# Side-chain changes in a nanobody against an Imm33 domain protein

The target was an immunity protein Imm33 domain-containing protein from Actinomycetaceae.

Target sequence: MADTQSPEIPEFIPKSGACLVTNTILSGEGRLKWCVREESARPEDNGWRFFSHIDTDEYLADPSNFTVISFNHAIRIEPAVMGLYDLPVGTDVQLVVDEKGRRFMDNETGDVVIGPSSDGDSPEDTHED

Starting nanobody, numbered sequentially along the chain: EVQLQASGGGFVQPGGSLRLSCAASGATLRLSNKGWFRQAPGKEREFVSAISPGRENTHYYADSVKGRFTISRDNSKNTVYLQMNSLRAEDTATYYCAWRVLDIWDPGYIYWGQGTQVTVSS

Modelled complex:
């Protein structure tokens, strides 16, 4: 069966579709950091886009620096991604890894979306907009 | 269905200013690279300016407009702007906004707006 998925990638979430990642994530040069869910016209595309902590705007401007992978493959690379699956289109978060573990923080509000909250540390007044 | 609406063109004297706007409807397209191109009669469409969606918020300008044009955006209005100062006759063109999006089959796909005319003449 030539179209069979690689046997080393478990089906963490059945039929979870495909997403885009930057090649720095796949190579291991960068760690998955920025996660956005976009609207998509393709039924196979679940809308997730993953970028590494080293991806510059210039790197992101070149479409050849992206690869389509399954969402299960993205989970294999960074297991925290599994928690993102059901978040709505428009989600725009960053992965924060510290001594309390992994959490996703909303890039617009600074709120913790998934994972442990830091009491009294809400960055609700992020006013870069 | 995504639609881009460019506006703000018009007639202006040399040395004057105009502000172009490009608003998207039908989807937010948060990750798009947003930009402006222009085309004068008998010439090829040329790049003017772009702003990246990334956290660096990088602004790009063609050499011919650096220091005179400023690109900006307002995410709350899903709109990108081009402030054009110190306008010259050679800036006369139809200006098009363009938003490049990430698509799994065509990650370089571009939505184009209708043009808005800018005429700089004494």

Every structure and every gain, loss or tie described here was computed rather than measured.

## CDR2 and the surface around target Trp34 and Asp57

The first design changed binder arginine 55 to leucine and aspartate 106 to alanine. It was predicted to bind far better and became the running best. Arg55 had hydrogen-bonded to target Asn107, whereas Leu55 lay against target Lys33, Trp34 and Gln94, where an indole ring and side-chain methylenes plausibly suited a hydrophobic partner. Binder position 106 made no steady contact in either form, but binder Asp103 gained a salt bridge to target Arg49. Neither change was tested alone.

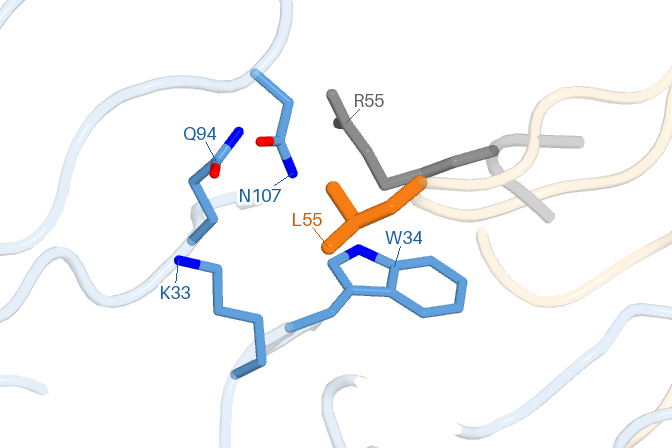
Arginine 55 to leucine beside target Lys33, Trp34, Gln94 and Asn107, with the old side chain gray, the new one orange and target residues blue. Only one of the repeated predictions is pictured each time, with dashes for its possible hydrogen bonds; the description keeps to bonds found in a majority of the models.

Changing binder serine 52 to glycine strengthened predicted binding, and the change was kept. Ser52 had hydrogen-bonded to and rested against target Asp57. Gly52 only grazed that residue, but binder Pro53 now reached it, while binder Leu31 and Leu55 lost some packing. Removing the side chain may have let the loop settle more comfortably.

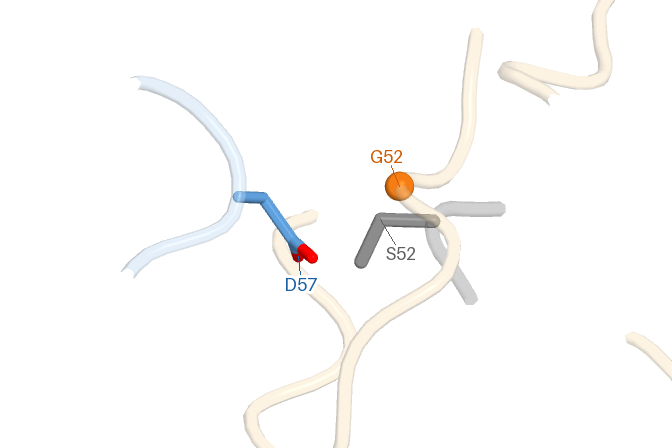
Serine 52 to glycine beside target Asp57.

A design with binder leucine 29 to threonine and leucine 102 to phenylalanine came out far behind in the prediction and was dropped. Position 29 only brushed target Glu38 either way. Position 102, in CDR3, traded target Ala61 for Pro63 and Phe66, and binder Asp103 lost its salt bridge to target Arg49. The larger ring may have displaced CDR3, though the two effects were not separated.

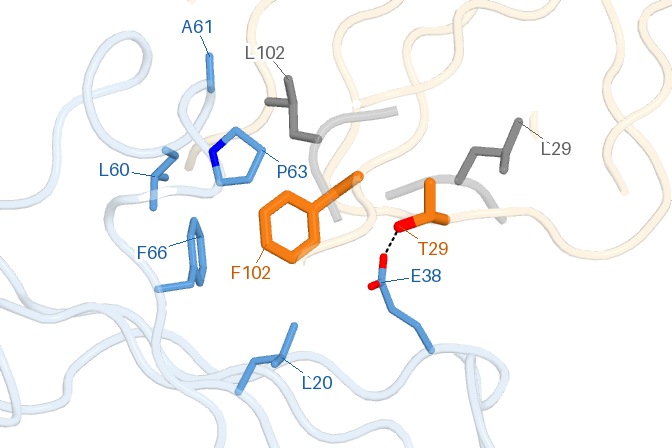
Leucine 102 to phenylalanine and leucine 29 to threonine, with target Leu20, Glu38, Leu60, Ala61, Pro63 and Phe66.

Binder proline 53 to phenylalanine, together with asparagine 57 to glycine, was predicted to bind more tightly, and both changes were carried forward. Pro53 had touched only target Asp57. Phe53 reached the hydrophobic side chains of target Trp34, Phe51 and Leu60, natural partners for an aromatic ring. Both Phe53 and binder Gly57 made backbone hydrogen bonds to target Asp57, which binder Asn57 had hardly touched. Either packing or backbone fit could have contributed.

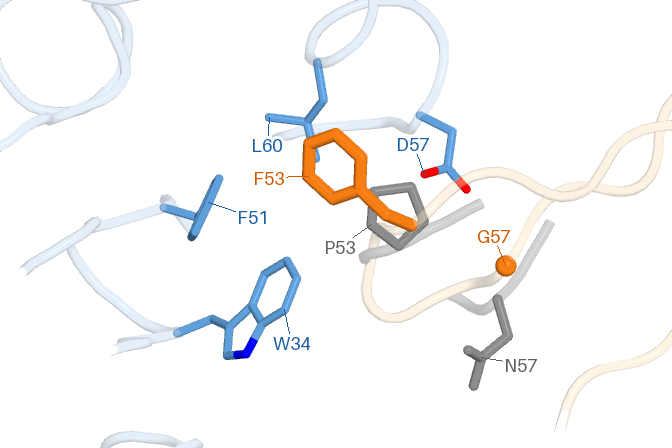
Proline 53 to phenylalanine and asparagine 57 to glycine, with target Trp34, Phe51, Asp57 and Leu60.

## CDR3 near target Arg42

With binder alanine 106 to aspartate and isoleucine 110 to threonine, predicted binding was essentially unchanged, and the running best stayed. Asp106 formed a salt bridge with target Arg42 that alanine could not make, while position 110 remained out of steady contact. The new charge pair may have merely repaid the cost of shedding water.

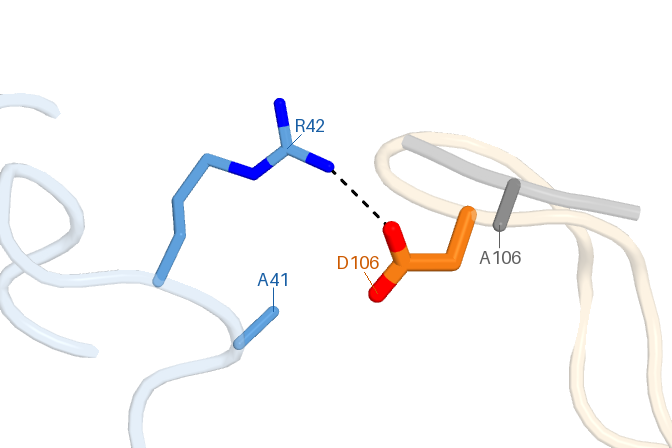
Alanine 106 to aspartate near target Ala41 and Arg42.

## CDR1 and CDR2 against the target's strands

Binder arginine 30 to tyrosine with leucine 31 to proline was predicted to be very harmful and was not kept. No reliable bound arrangement emerged. In the running best, Arg30 had paired with target Asp92, and Leu31 had nestled among target Trp34, Val36, Glu38, Arg49 and Phe51. Tyrosine lacks the positive charge, and proline constrains the backbone, so either could have disrupted CDR1.

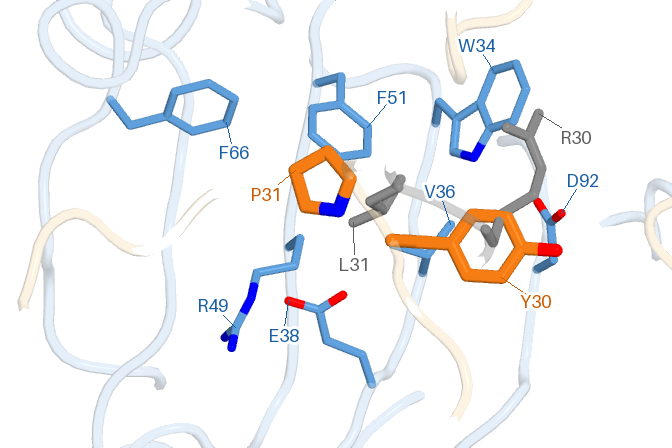
Leucine 31 to proline and arginine 30 to tyrosine, with target Trp34, Val36, Glu38, Arg49, Phe51 and Asp92.

The design combining binder glycine 52 to arginine and leucine 55 to tryptophan was predicted to bind far worse and was set aside. Its placement on the target was uncertain, leaving no dependable new contacts. Gly52 had sat at the edge of target Asp57, and Leu55 against target Trp34 and Gln94, so two much larger side chains may have crowded the loop.

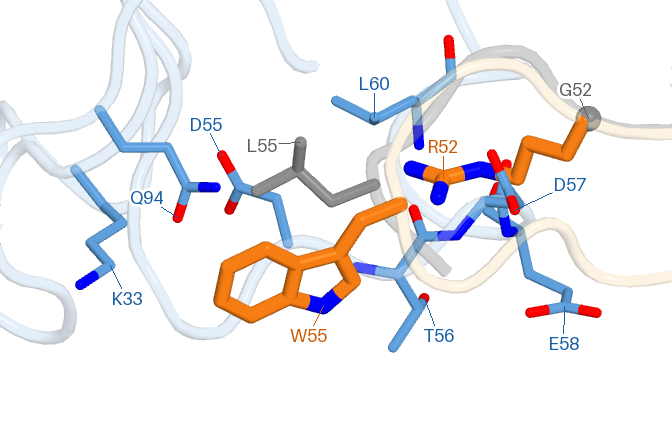
Leucine 55 to tryptophan and glycine 52 to arginine, laid onto the earlier design's pose near target Lys33, Asp57, Leu60 and Gln94.

Changing binder leucine 31 to phenylalanine and glycine 52 to phenylalanine made predicted binding much weaker, and neither change was retained. Phe31 kept the leucine's partners, and Phe52 pressed against target Asp57 and Ala61. However, binder Phe53 and Gly54 lost their backbone hydrogen bonds to target Asp57. The added bulk, at either position, may have pushed CDR2 out of register.

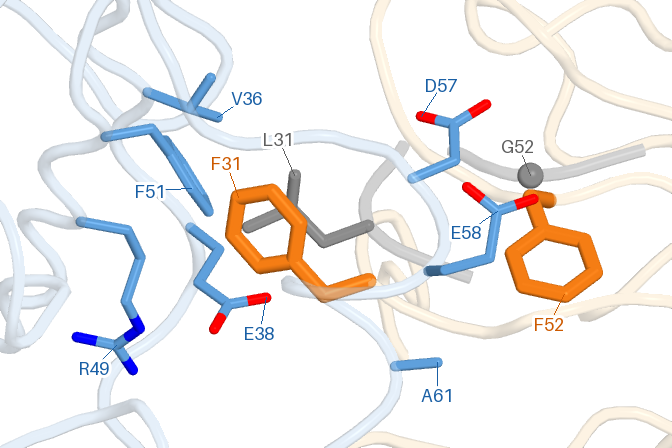
Leucine 31 to phenylalanine and glycine 52 to phenylalanine, with target Val36, Arg49, Phe51, Asp57 and Ala61.

## Hydrophobic side chains in CDR2 and CDR3

Binder leucine 55 to arginine, paired with tryptophan 105 to phenylalanine, was predicted to bind more weakly and was discarded. Arg55 only skimmed target Trp34 and Gln94, where leucine had packed. Trp105 had spanned target Ala41, Arg42, Asp45, Arg49 and Val68, whereas the smaller Phe105 reached only target Arg42 and Glu44. Both positions lost packing, so either could have accounted for the decline.

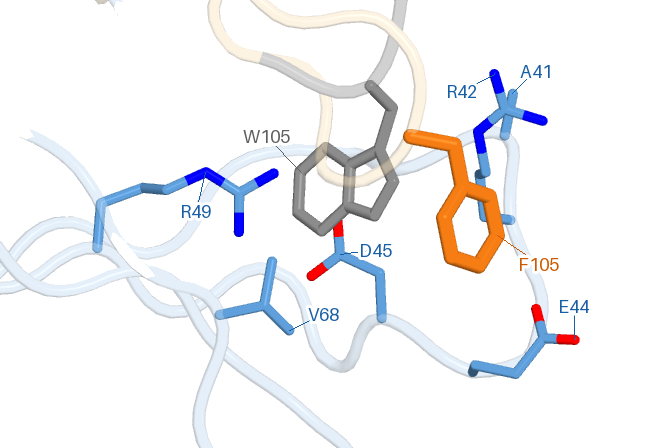
Tryptophan 105 to phenylalanine among target Ala41, Arg42, Glu44, Asp45, Arg49 and Val68.

Binder phenylalanine 53 to tyrosine with isoleucine 104 to phenylalanine was predicted to be harmless, but did not displace the running best. Tyr53 preserved the ring's contacts and added a hydrogen bond to the backbone of target Leu60. Phe104 kept target Leu20, Pro63 and Phe66 but lost Val68. Both sites apparently tolerated a related side chain, although opposing effects could have cancelled.

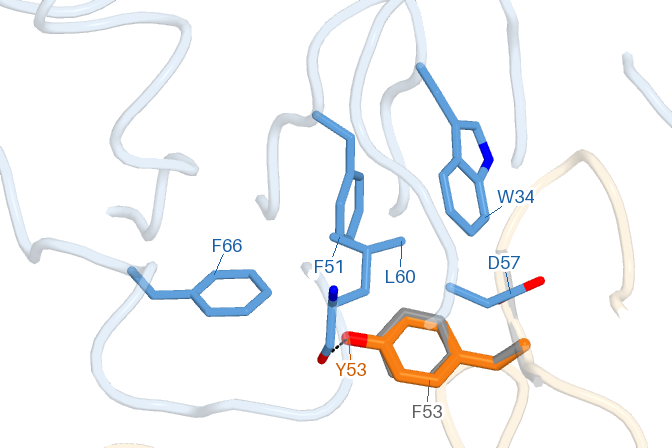
Phenylalanine 53 to tyrosine among target Trp34, Phe51, Asp57, Leu60 and Phe66.

## Polar contacts at target Asp57

The design with binder glutamate 56 to aspartate and threonine 58 to valine came out behind in the prediction and was dropped. Glu56 had only a marginal contact with target Asp57, and Asp56 had no steady one. Val58 kept threonine's packing and backbone hydrogen bond to target Asp57 but, lacking a hydroxyl, lost the side-chain bond. That loss was a plausible cause, though it was not isolated.

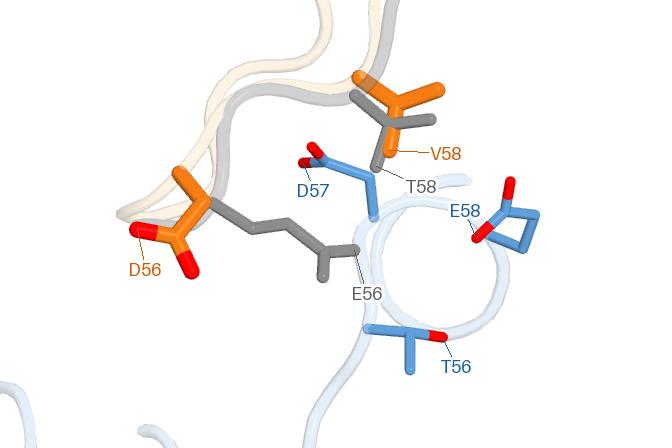
Threonine 58 to valine and glutamate 56 to aspartate beside target Thr56, Asp57 and Glu58.

## The surfaces around target Phe51, Trp34 and Arg49

Binder leucine 31 to asparagine was predicted to bind worse, so leucine stayed. Asn31 made a backbone hydrogen bond to target Glu38 and still touched Glu38 and Phe51, but lost target Trp34, Val36 and Arg49. Because this change came alone, it suggested that a polar amide was a poor substitute for hydrocarbon here.

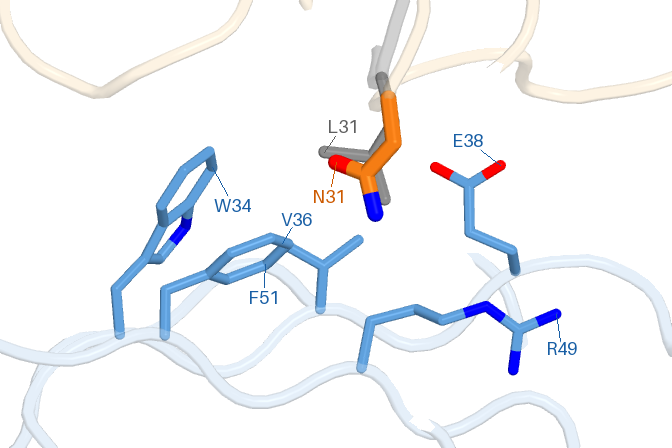
Leucine 31 to asparagine among target Trp34, Val36, Glu38, Arg49 and Phe51.

For binder leucine 55 to glutamate with tryptophan 105 to phenylalanine, predicted binding was far weaker, and the design was not adopted. The prediction did not settle on a trustworthy complex. The earlier Phe105 design, which carried Arg55, had lost less ground. This suggested that a carboxylate was even less suitable than arginine where leucine had met target Trp34 and Gln94, perhaps because the target was already acidic.

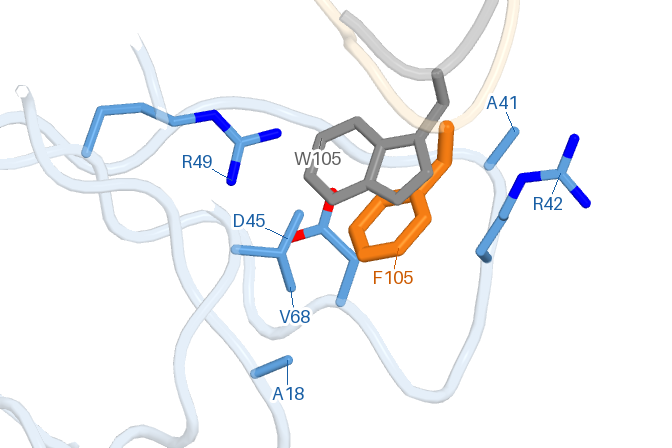
Tryptophan 105 to phenylalanine near target Ala41, Arg42, Asp45, Arg49 and Val68.

Changing binder leucine 31 to valine left predicted binding about the same, and the running best stood. Val31 lost target Trp34 but retained Val36, Glu38, Arg49 and Phe51, and gained a backbone hydrogen bond to Glu38. Asparagine had gained that bond too, so valine's better showing probably reflected its preserved hydrophobic packing.

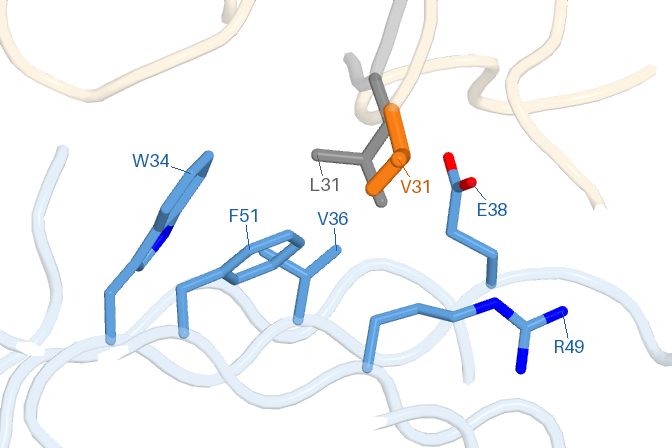
Leucine 31 to valine among target Trp34, Val36, Glu38, Arg49 and Phe51.

Binder arginine 30 to lysine with phenylalanine 53 to lysine was predicted to bind much more weakly and was discarded. Lys30 hydrogen-bonded to the backbone of target Gly90 and touched Asp92, but lacked arginine's salt bridge and its contact with target Trp34. Lys53 kept target Asp57 and Leu60 but lost Trp34 and Phe51. A charge pair and aromatic packing disappeared together, and either could have mattered.

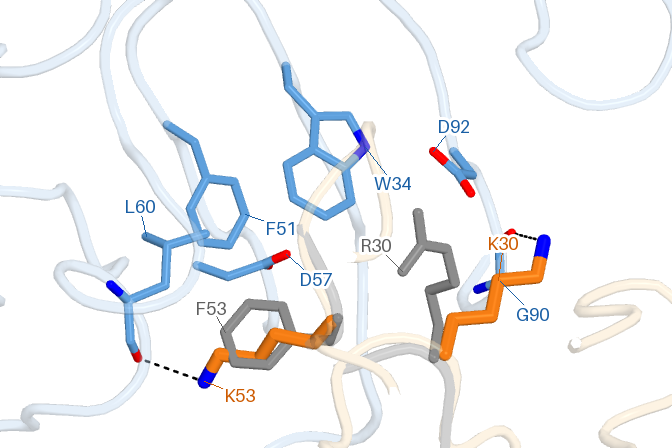
Phenylalanine 53 to lysine and arginine 30 to lysine, with target Trp34, Phe51, Asp57, Leu60, Gly90 and Asp92.

## The whole interface

The best design overall carried serine 52 to glycine, proline 53 to phenylalanine, arginine 55 to leucine, asparagine 57 to glycine and aspartate 106 to alanine. It was predicted to bind far better than the starting nanobody, with a confidently modelled interface.

Its sequence: EVQLQASGGGFVQPGGSLRLSCAASGATLRLSNKGWFRQAPGKEREFVSAIGFGLEGTHYYADSVKGRFTISRDNSKNTVYLQMNSLRAEDTATYYCAWRVLDIWAPGYIYWGQGTQVTVSS

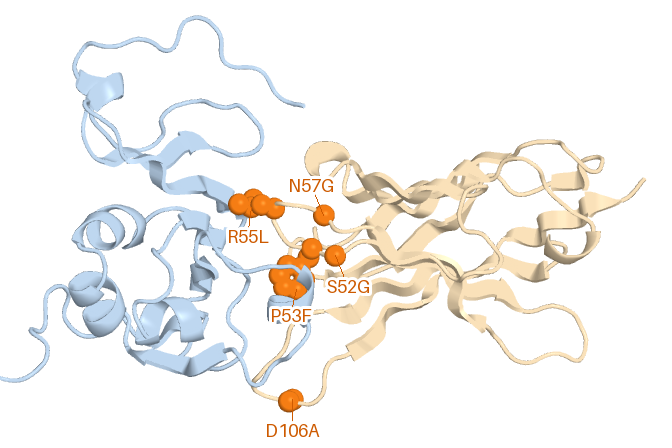
The final complex, with the target pale blue, the binder pale orange and side chains that differ from the start as orange spheres.

The predictions favored hydrophobic cover for target Trp34, Val36, Phe51 and Leu60, supplied by leucine or valine at binder position 31, phenylalanine or tyrosine at 53, and leucine at 55. Around target Asp57, they favored glycine at binder position 52 and a CDR2 backbone able to hydrogen-bond through Phe53, Gly54, Gly57 and Thr58, supported by the threonine hydroxyl.

The favored design also paired binder Arg30 with target Asp92. In its CDR3, Leu102 and Ile104 covered the hydrophobic patch around target Phe66, while the broad ring of Trp105 lay against target Arg42, Arg49 and Val68. These preferences, like several in CDR2, rested on paired changes and were less certain.

The predictions disfavored asparagine at binder position 31, and designs with charge at 53 or 55, bulk at 52 or a smaller ring at 105. Added salt bridges and hydrogen bonds did not reliably help, and the favored designs kept hydrophobic packing and the fit of CDR2 intact together.